The target is a bacterial SnoaL-like domain-containing protein.

Target sequence: MGSYAENDALGRRLHGALVAGDWSAIRAILAYDAQWTLPGDNRISGVVKGADAIVQRIQDIAAYGVRFDLTDILLSRTDMALAVHNTAERDGVMLDERLATICRVQGDKITSIETFLSDVDNMNAFFI

Starting minibinder sequence: SWDKLEKLLAELMKDLEKNDDKEAKMAYDWGKHIYEKAKEIRDNPGASEEEREDLYRHLLAWLLIVRQILRDRGEPEDDLIEELREAIRELR

Predicted starting complex, target first:
């Protein structure tokens, strides 16, 4: 059972913890100095450094009422890519974004997260 | 091979172009940029490891997003997408 099975299990743990709001479970799979890059020019965009900062950003995003729908996982020995469809409605503004989150994995920890979106303008309009 | 990757990428972009909505157009334009970048790296033996890895990450991200778009439009290209994923893996 190579790194593919381990990375699949890790991706499922991350998404399950996200949906459950299990922030300590998310923290446990992040390297202490992990980074997360989000595109756009809004309240949650940019680079955050550190596992605690990543968890805080996830909490901030969840506070907007976002529903996270995992639609696919693609794997390599060192990377895990999650396809997610995010939806929400807040103050009459709809979030409807398809995204890919590329995680670099070292050992049993995520060391880097980079997110790409289909519609960055929608993200910028929603996260105000 | 590079030739196979470029053919598969171009083929998937043709399928995406059949869709005229905003999200599909944005994905198409992103695919054009990736296609041009792939050719630049193919033709530049001095391209850095960082440049190659950046291309592979963008390709993978683009592929996942395009898969979602096409599935939502009832136009799944699962076989073509899997071939492209394998071509990316072979280059890494």
């Amino acid at each position: 059972m190579g790194s593919y099975a381990e990375n699949d299990a890790l991706g499922r743990r991350l998404h399950g913890a996200l949906v459950a709001g299990d922030w300590s479970a998310i923290r446990a799979i992040l390297a202490y100095d992990a980074q997360w890059t989000l595109p756009g020019d809004n309240r949650i965009s940019g680079v955050v450094k550190g596992a605690d900062a990543i968890v805080q950003r996830i909490q901030d995003i969840a506070a907007y009422g976002v529903r996270f729908d995992l639609t696919d996982i693609l794997l390599s020995r060192t990377d895990m890519a999650l396809a997610v469809h995010n939806t929400a409605e807040r103050d009459g503004v709809m979030l409807d974004e398809r995204l890919a989150t590329i995680c670099r994995v070292q050992g049993d920890k995520i060391t880097s997260i980079e997110t790409f979106l289909s519609d960055v303008d929608n993200m910028n309009a929603f996260f105000i | 091979s590079w030739d196979k990757l470029e053919k598969l990428l171009a083929e998937l972009m043709k399928d995406l172009e059949k869709n005229d909505d905003k999200e599909a157009k944005m994905a198409y334009d992103w695919g054009k940029h990736i296609y041009e970048k792939a050719k630049e790296i193919r033709d530049n033996p001095g391209a850095s490891e960082e440049e190659r890895e950046d291309l592979y990450r963008h390709l993978l991200a683009w592929l996942l997003i395009v898969r979602q778009i096409l599935r939502d439009r009832g136009e799944p290209e699962d076989d073509l997408i899997e071939e492209l994923r394998e071509a990316i893996r072979e280059l890494r």

All structures and binding outcomes here are computed predictions, not measurements.

Q: Does predicted binding survive the binder mutation K37L intact?

A: No, it weakens, so the starting design remains the incumbent, the best so far. Neither side chain at this helix 2 position steadily touches the target. Binder R57 and L60 lose packing against target I102 and A81, suggesting an indirect effect.

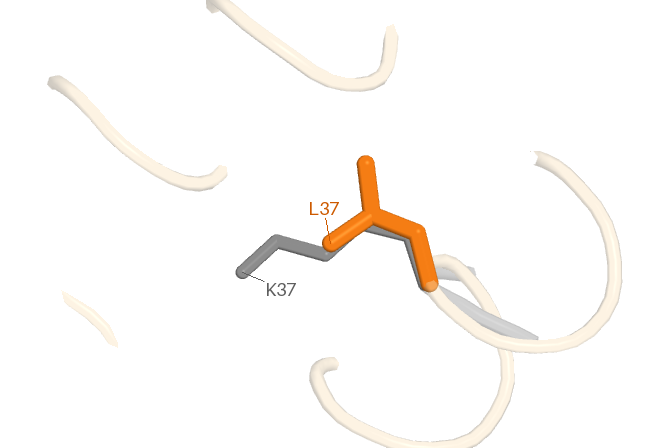
K37L, with the old side chain gray and the new one orange; target residues, blue in close-ups, are too distant to appear. Dashes in these pictures mark polar contacts in a single prediction; the description keeps to bonds found in a majority of the models.

Q: Is M26N predicted to be deleterious to binding?

A: No, it is advantageous in the prediction, and this mutant becomes the incumbent. On helix 2, methionine rests against target D119, whereas asparagine hydrogen-bonds to the backbone of target S118. A short polar side chain probably suits this polar loop better.

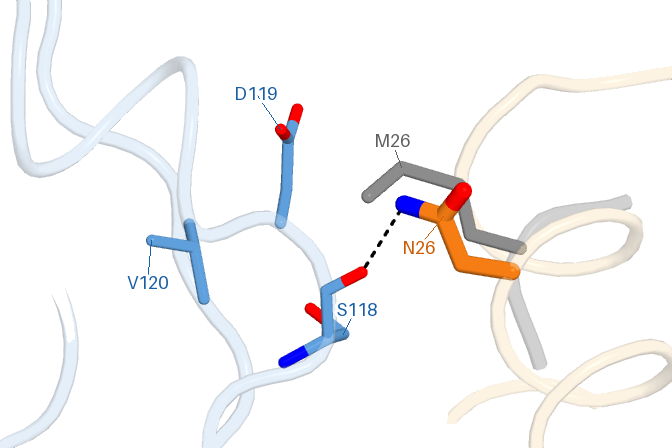
M26N beside target S118, D119 and V120.

Q: How does R92Q fare against the target compared with the incumbent?

A: It is predicted to fare about equally and is not kept. The binder's last residue trades a salt bridge with target D79 for packing and a backbone hydrogen bond with target R77, apparently an even exchange.

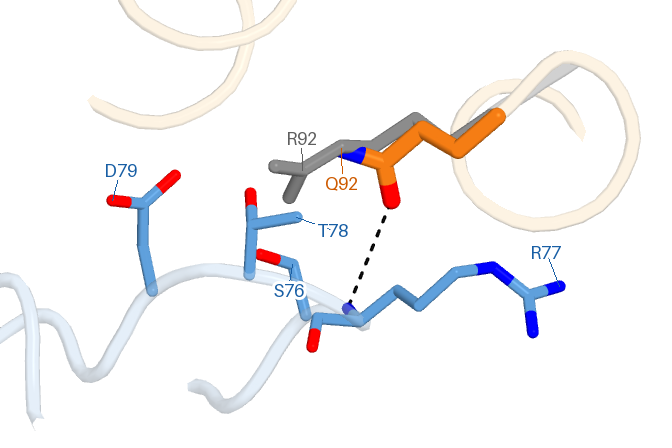
R92Q with target S76, R77, T78 and D79.

Q: Is D72R/R73Q predicted to strengthen or weaken binding?

A: Neither; predicted binding stays about the same, and the incumbent stands. On helix 3, D72R replaces a salt bridge to target R98 with a like-charge contact, while R73Q removes a positive charge near that same arginine. The effects may cancel, or both may be small.

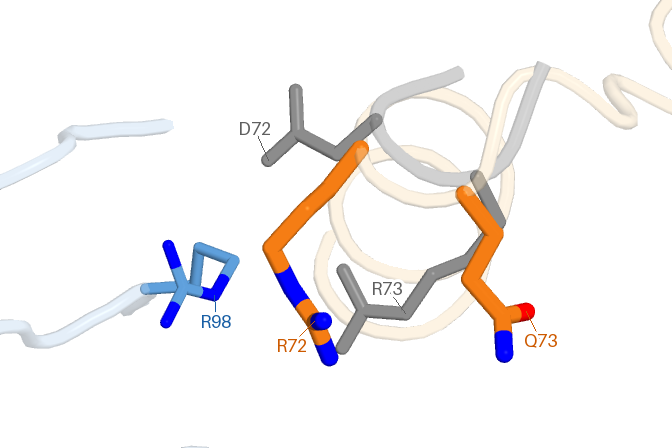
D72R/R73Q near target R98.

Q: Claim: the R57W mutant and the incumbent are predicted to bind about equally. True or false?

A: False; the mutant is expected to bind worse and is dropped. On helix 3, tryptophan still lies against target I102 and also meets target D79, but loses arginine's salt bridge to target E114. These acidic neighbours probably prefer a positive charge to a bulky ring.

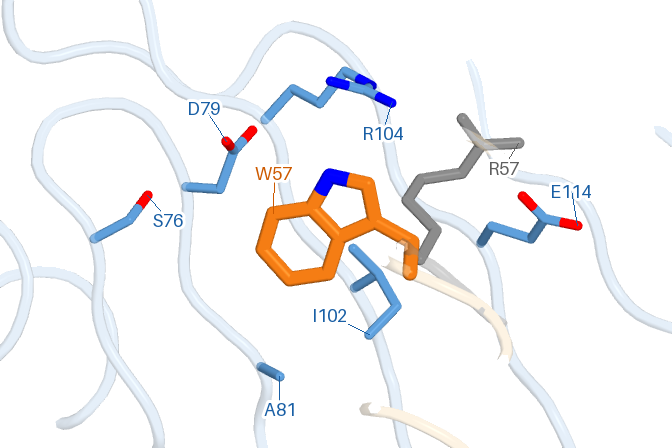
R57W among target D79, I102, R104 and E114.

Q: Does A61L/L64F strengthen the binder's modelled hold on the target?

A: No, predicted binding gets far weaker, and the incumbent stays. On helix 3, A61 fits against target I102 and F116, and L64 against a patch including target L74, A81, A83 and A100. The mutant cannot be placed reliably on the target. Crowding is plausible, though either mutation could be responsible.

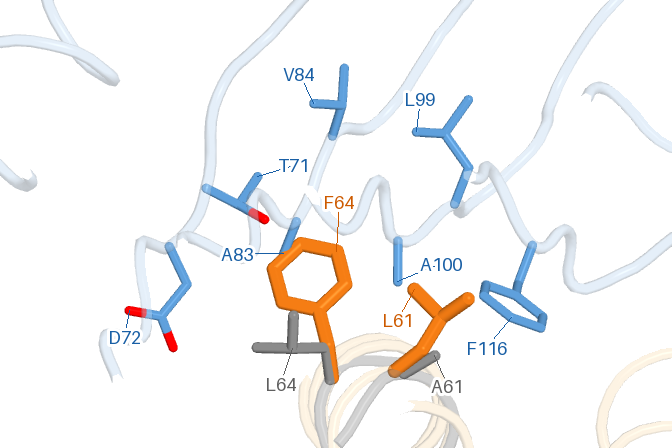
A61L/L64F laid onto the earlier design's pose, with target A83, A100 and F116.

Q: Does predicted binding come through A61I intact?

A: No, it is computed to weaken greatly, so alanine stays. Isoleucine touches the same target residues, I102 and F116, so its partners alone do not explain the drop. Its branched bulk may keep helix 3 from settling closely onto the target's strands.

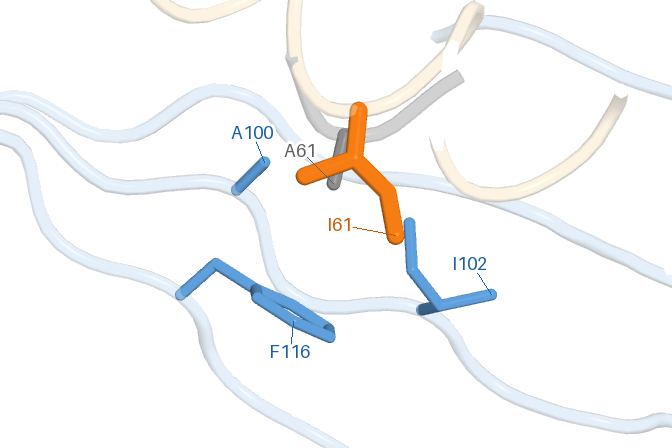
A61I with target A100, I102 and F116.

Q: Is E53D/R67K deleterious to modelled binding?

A: No, it is predicted to be advantageous, and both helix 3 mutations carry forward. Binder E53 sits near the like-charged target D79, while D53 forms a salt bridge with target R104. Lysine at 67 preserves the salt bridge to target D72 with less packing. This mutant alone cannot show which mutation helps.

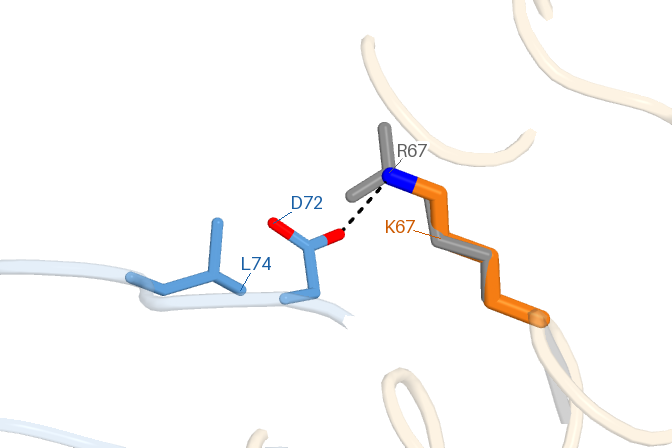
R67K beside target D72 and L74.

Q: How does E23D/D72F compare with the incumbent?

A: It fares far worse in the prediction and is discarded. On helix 2, the shorter D23 keeps the salt bridge to target R98 and hydrogen bond to target S118, but loses packing against both and lies near the negative target D119. On helix 3, F72 gives up the salt bridge to target R98 and only grazes it. Either change could be costly.

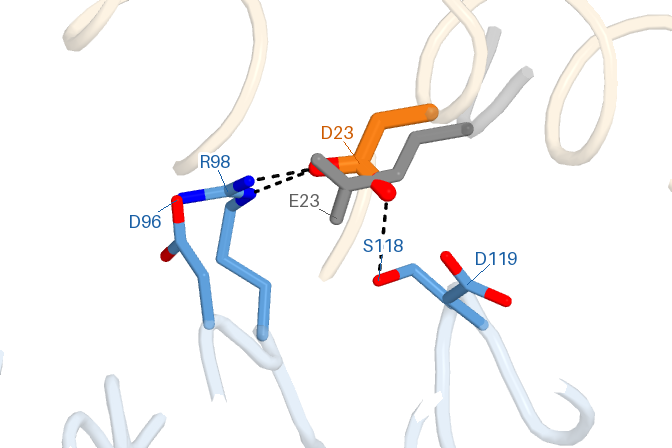
E23D with target D96, R98, S118 and D119.

Q: Is D53A/Q68R expected to strengthen or weaken binding?

A: It is predicted to weaken it greatly, and neither mutation is kept. Binder A53 loses the salt bridge to target R104. Further along helix 3, Q68 touches target A83 and hydrogen-bonds to the backbone of target L99. Arginine forfeits both and puts positive charge beside target R98. That looks unfavorable, although Q68R is not tested alone.

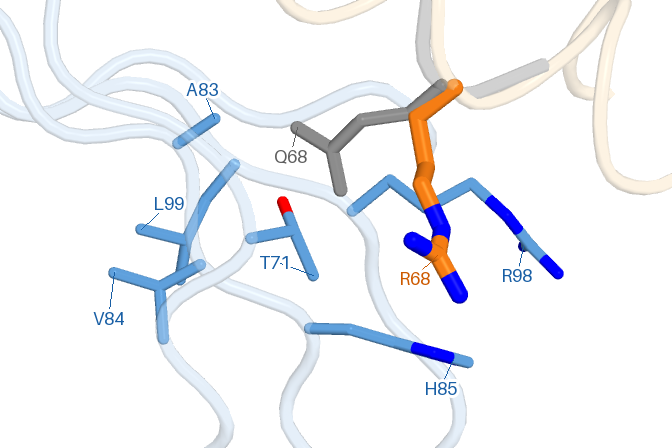
Q68R among target T71, A83, R98 and L99.

Q: Claim: D72K leaves predicted binding about equal to the incumbent's. True or false?

A: True, and the incumbent is retained. The binder's lysine still leans on target R98, with like charges replacing the salt bridge. Together with D72R/R73Q, this suggests that the bridge contributes little.

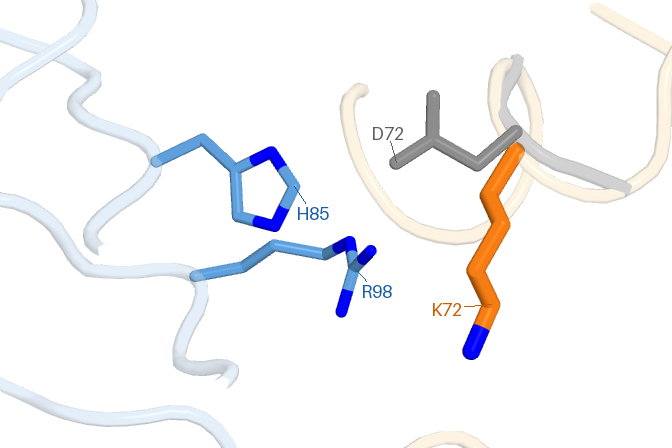
D72K near target H85 and R98.

Q: Does D53E tighten the binder's predicted grip?

A: No, computed binding stays roughly where it was, and D53 remains. The restored glutamate makes no steady target contact, so the bridge to target R104 seems dispensable. By inference, R67K is the likelier source of the gain in E53D/R67K, and Q68R of the loss in D53A/Q68R.

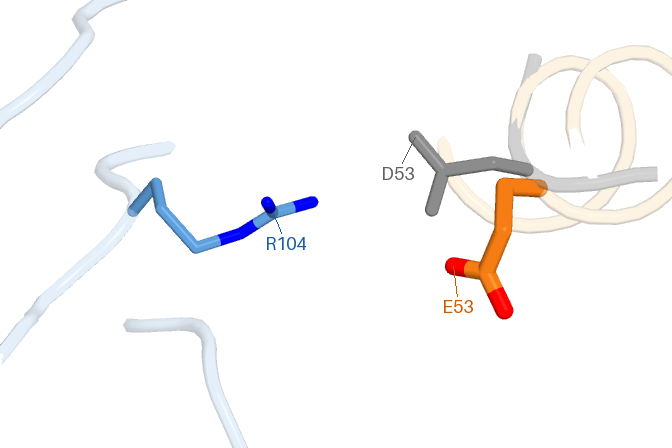
D53E with target R104.

Q: Does modelled binding survive I65Y intact?

A: No, it is predicted to weaken sharply, so isoleucine stays. From helix 3, I65 nestles among target L99, A100, F116, L117 and S118. With tyrosine, no reliable bound arrangement emerges. Its large, polar-tipped ring probably does not fit this mostly hydrophobic site.

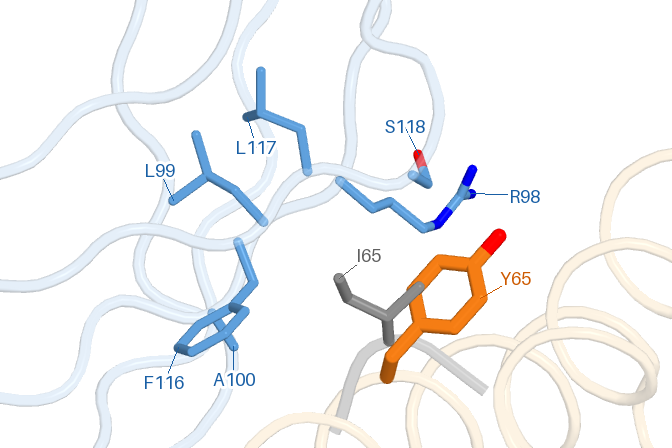
I65Y with target L99, A100, F116, L117 and S118.

Q: Is N19H expected to be deleterious to binding?

A: No, it is predicted to be advantageous and joins the incumbent. Neither asparagine nor histidine in this binder loop steadily touches the target, so the contacts do not explain the gain.

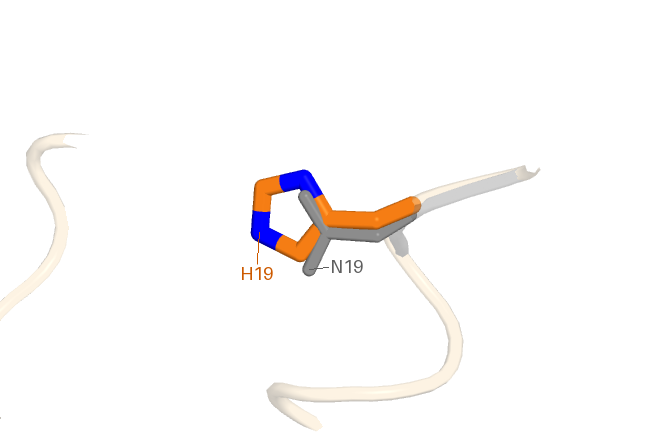
N19H, with no target residue near enough to draw.

Q: How does R85V/Q92's parent pairing, the double mutation R85V/R92Q, fare against the incumbent?

A: It is predicted to fare better, and both mutations are kept. On helix 4, valine replaces arginine against target L74, plausibly a better hydrophobic match. Binder R92 has no steady contact in this incumbent, whereas Q92 rests against target R77 and hydrogen-bonds to its backbone and to target T78. R92Q alone is neutral in an earlier background, so the gain may depend on valine or on the combination.

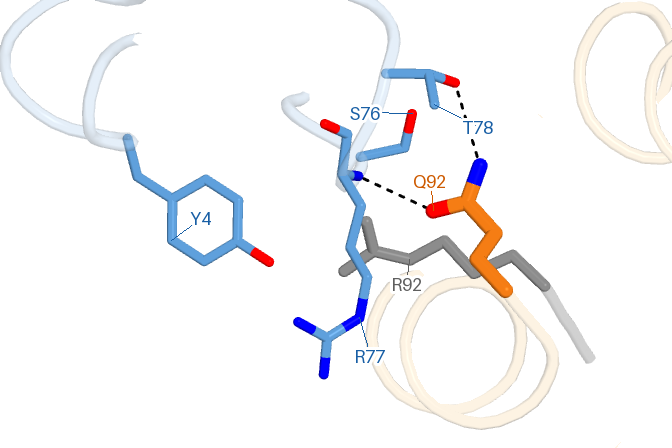
R92Q with target Y4, S76, R77 and T78.

Q: Is H58N/L63A predicted to strengthen or weaken binding?

A: Neither; modelled binding is about the same, and the incumbent holds. On helix 3, H58 lies against target F116, which asparagine merely brushes. Binder position 63 hardly reaches target L74 with either side chain. Both positions appear peripheral.

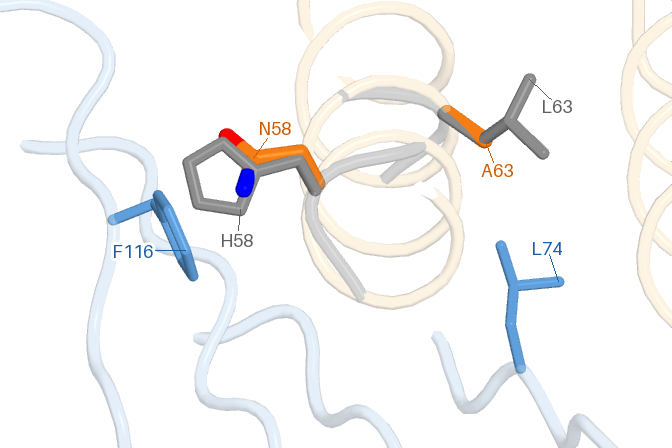
H58N/L63A beside target L74 and F116.

Q: Claim: the I69L mutant and the incumbent are computed to bind about equally. True or false?

A: True, and the mutation is not adopted. Both of these similar side chains on helix 3 only skim target R98. Binder N26 loses its hydrogen bond to target S118 without evident cost, so that bond may not fully explain the benefit of M26N.

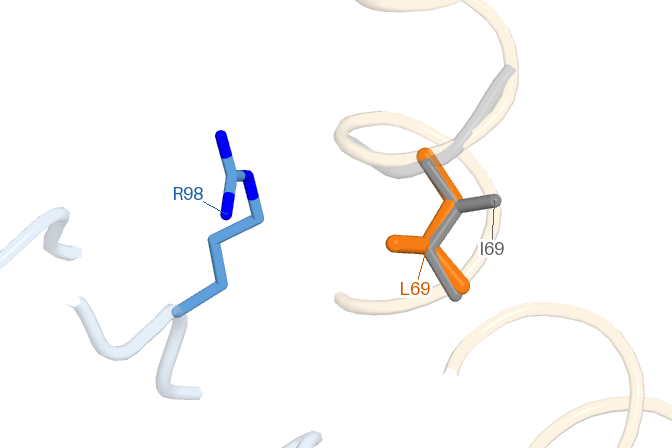
I69L near target R98.

Q: Does I65V/Q92R strengthen the binder's predicted hold?

A: No, modelled binding gets weaker, and the incumbent stands. The smaller V65 still touches target L99 but no longer reaches A100 or S118. Binder R92 exchanges hydrogen bonds with target R77 and T78 for a salt bridge to target D79, close to the positive target R104. Underfilling at 65 and the lost loop contacts may both contribute.

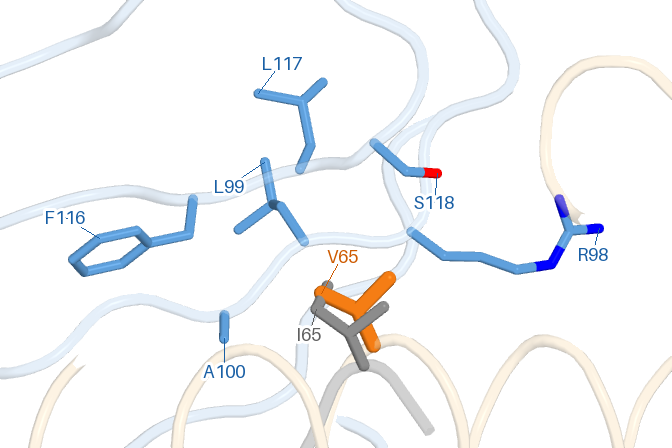
I65V with target L99, A100, F116 and S118.

The best design overall carries N19H/M26N/E53D/R67K/R85V/R92Q. It is predicted to bind far better than the start, with a confidently modelled interface.

Final sequence: SWDKLEKLLAELMKDLEKHDDKEAKNAYDWGKHIYEKAKEIRDNPGASEEERDDLYRHLLAWLLIVKQILRDRGEPEDDLIEELVEAIRELQ

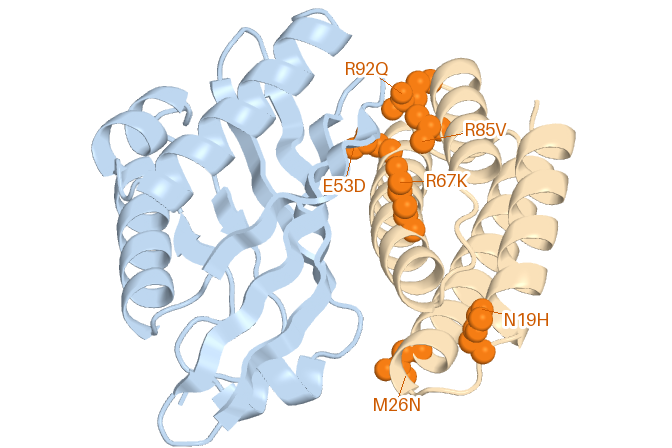
The final complex, with the target pale blue, the binder pale orange and side chains that differ from the start as orange spheres.

The predictions favor a binder whose helix 3 lays closely sized hydrophobic side chains on the target's strands: alanine at 61 against target I102 and F116, leucines at 60 and 64 over target L74 and A81, and isoleucine at 65 against target L99 and A100. Around this core they favor positive residues at 57 and 67, facing target E114 and D72, and glutamine at 68 to meet the backbone of target L99.

On helix 2, the favored design offers glutamate at 23 and a small polar residue at 26 to the region of target R98 and S118. At the other edge, it combines valine at 85 on target L74 with glutamine at 92 by target R77 and T78. Histidine at 19 is favored for unclear reasons, while binder positions 53, 58, 63, 69 and 72 tolerate some change.

The predictions argue against extra bulk at 61 or 65, tryptophan at 57 and leucine at 37. With less certainty, because these mutations come in pairs, they also discourage shortening 23 or 65, phenylalanine at 64 or 72, and arginine at 68.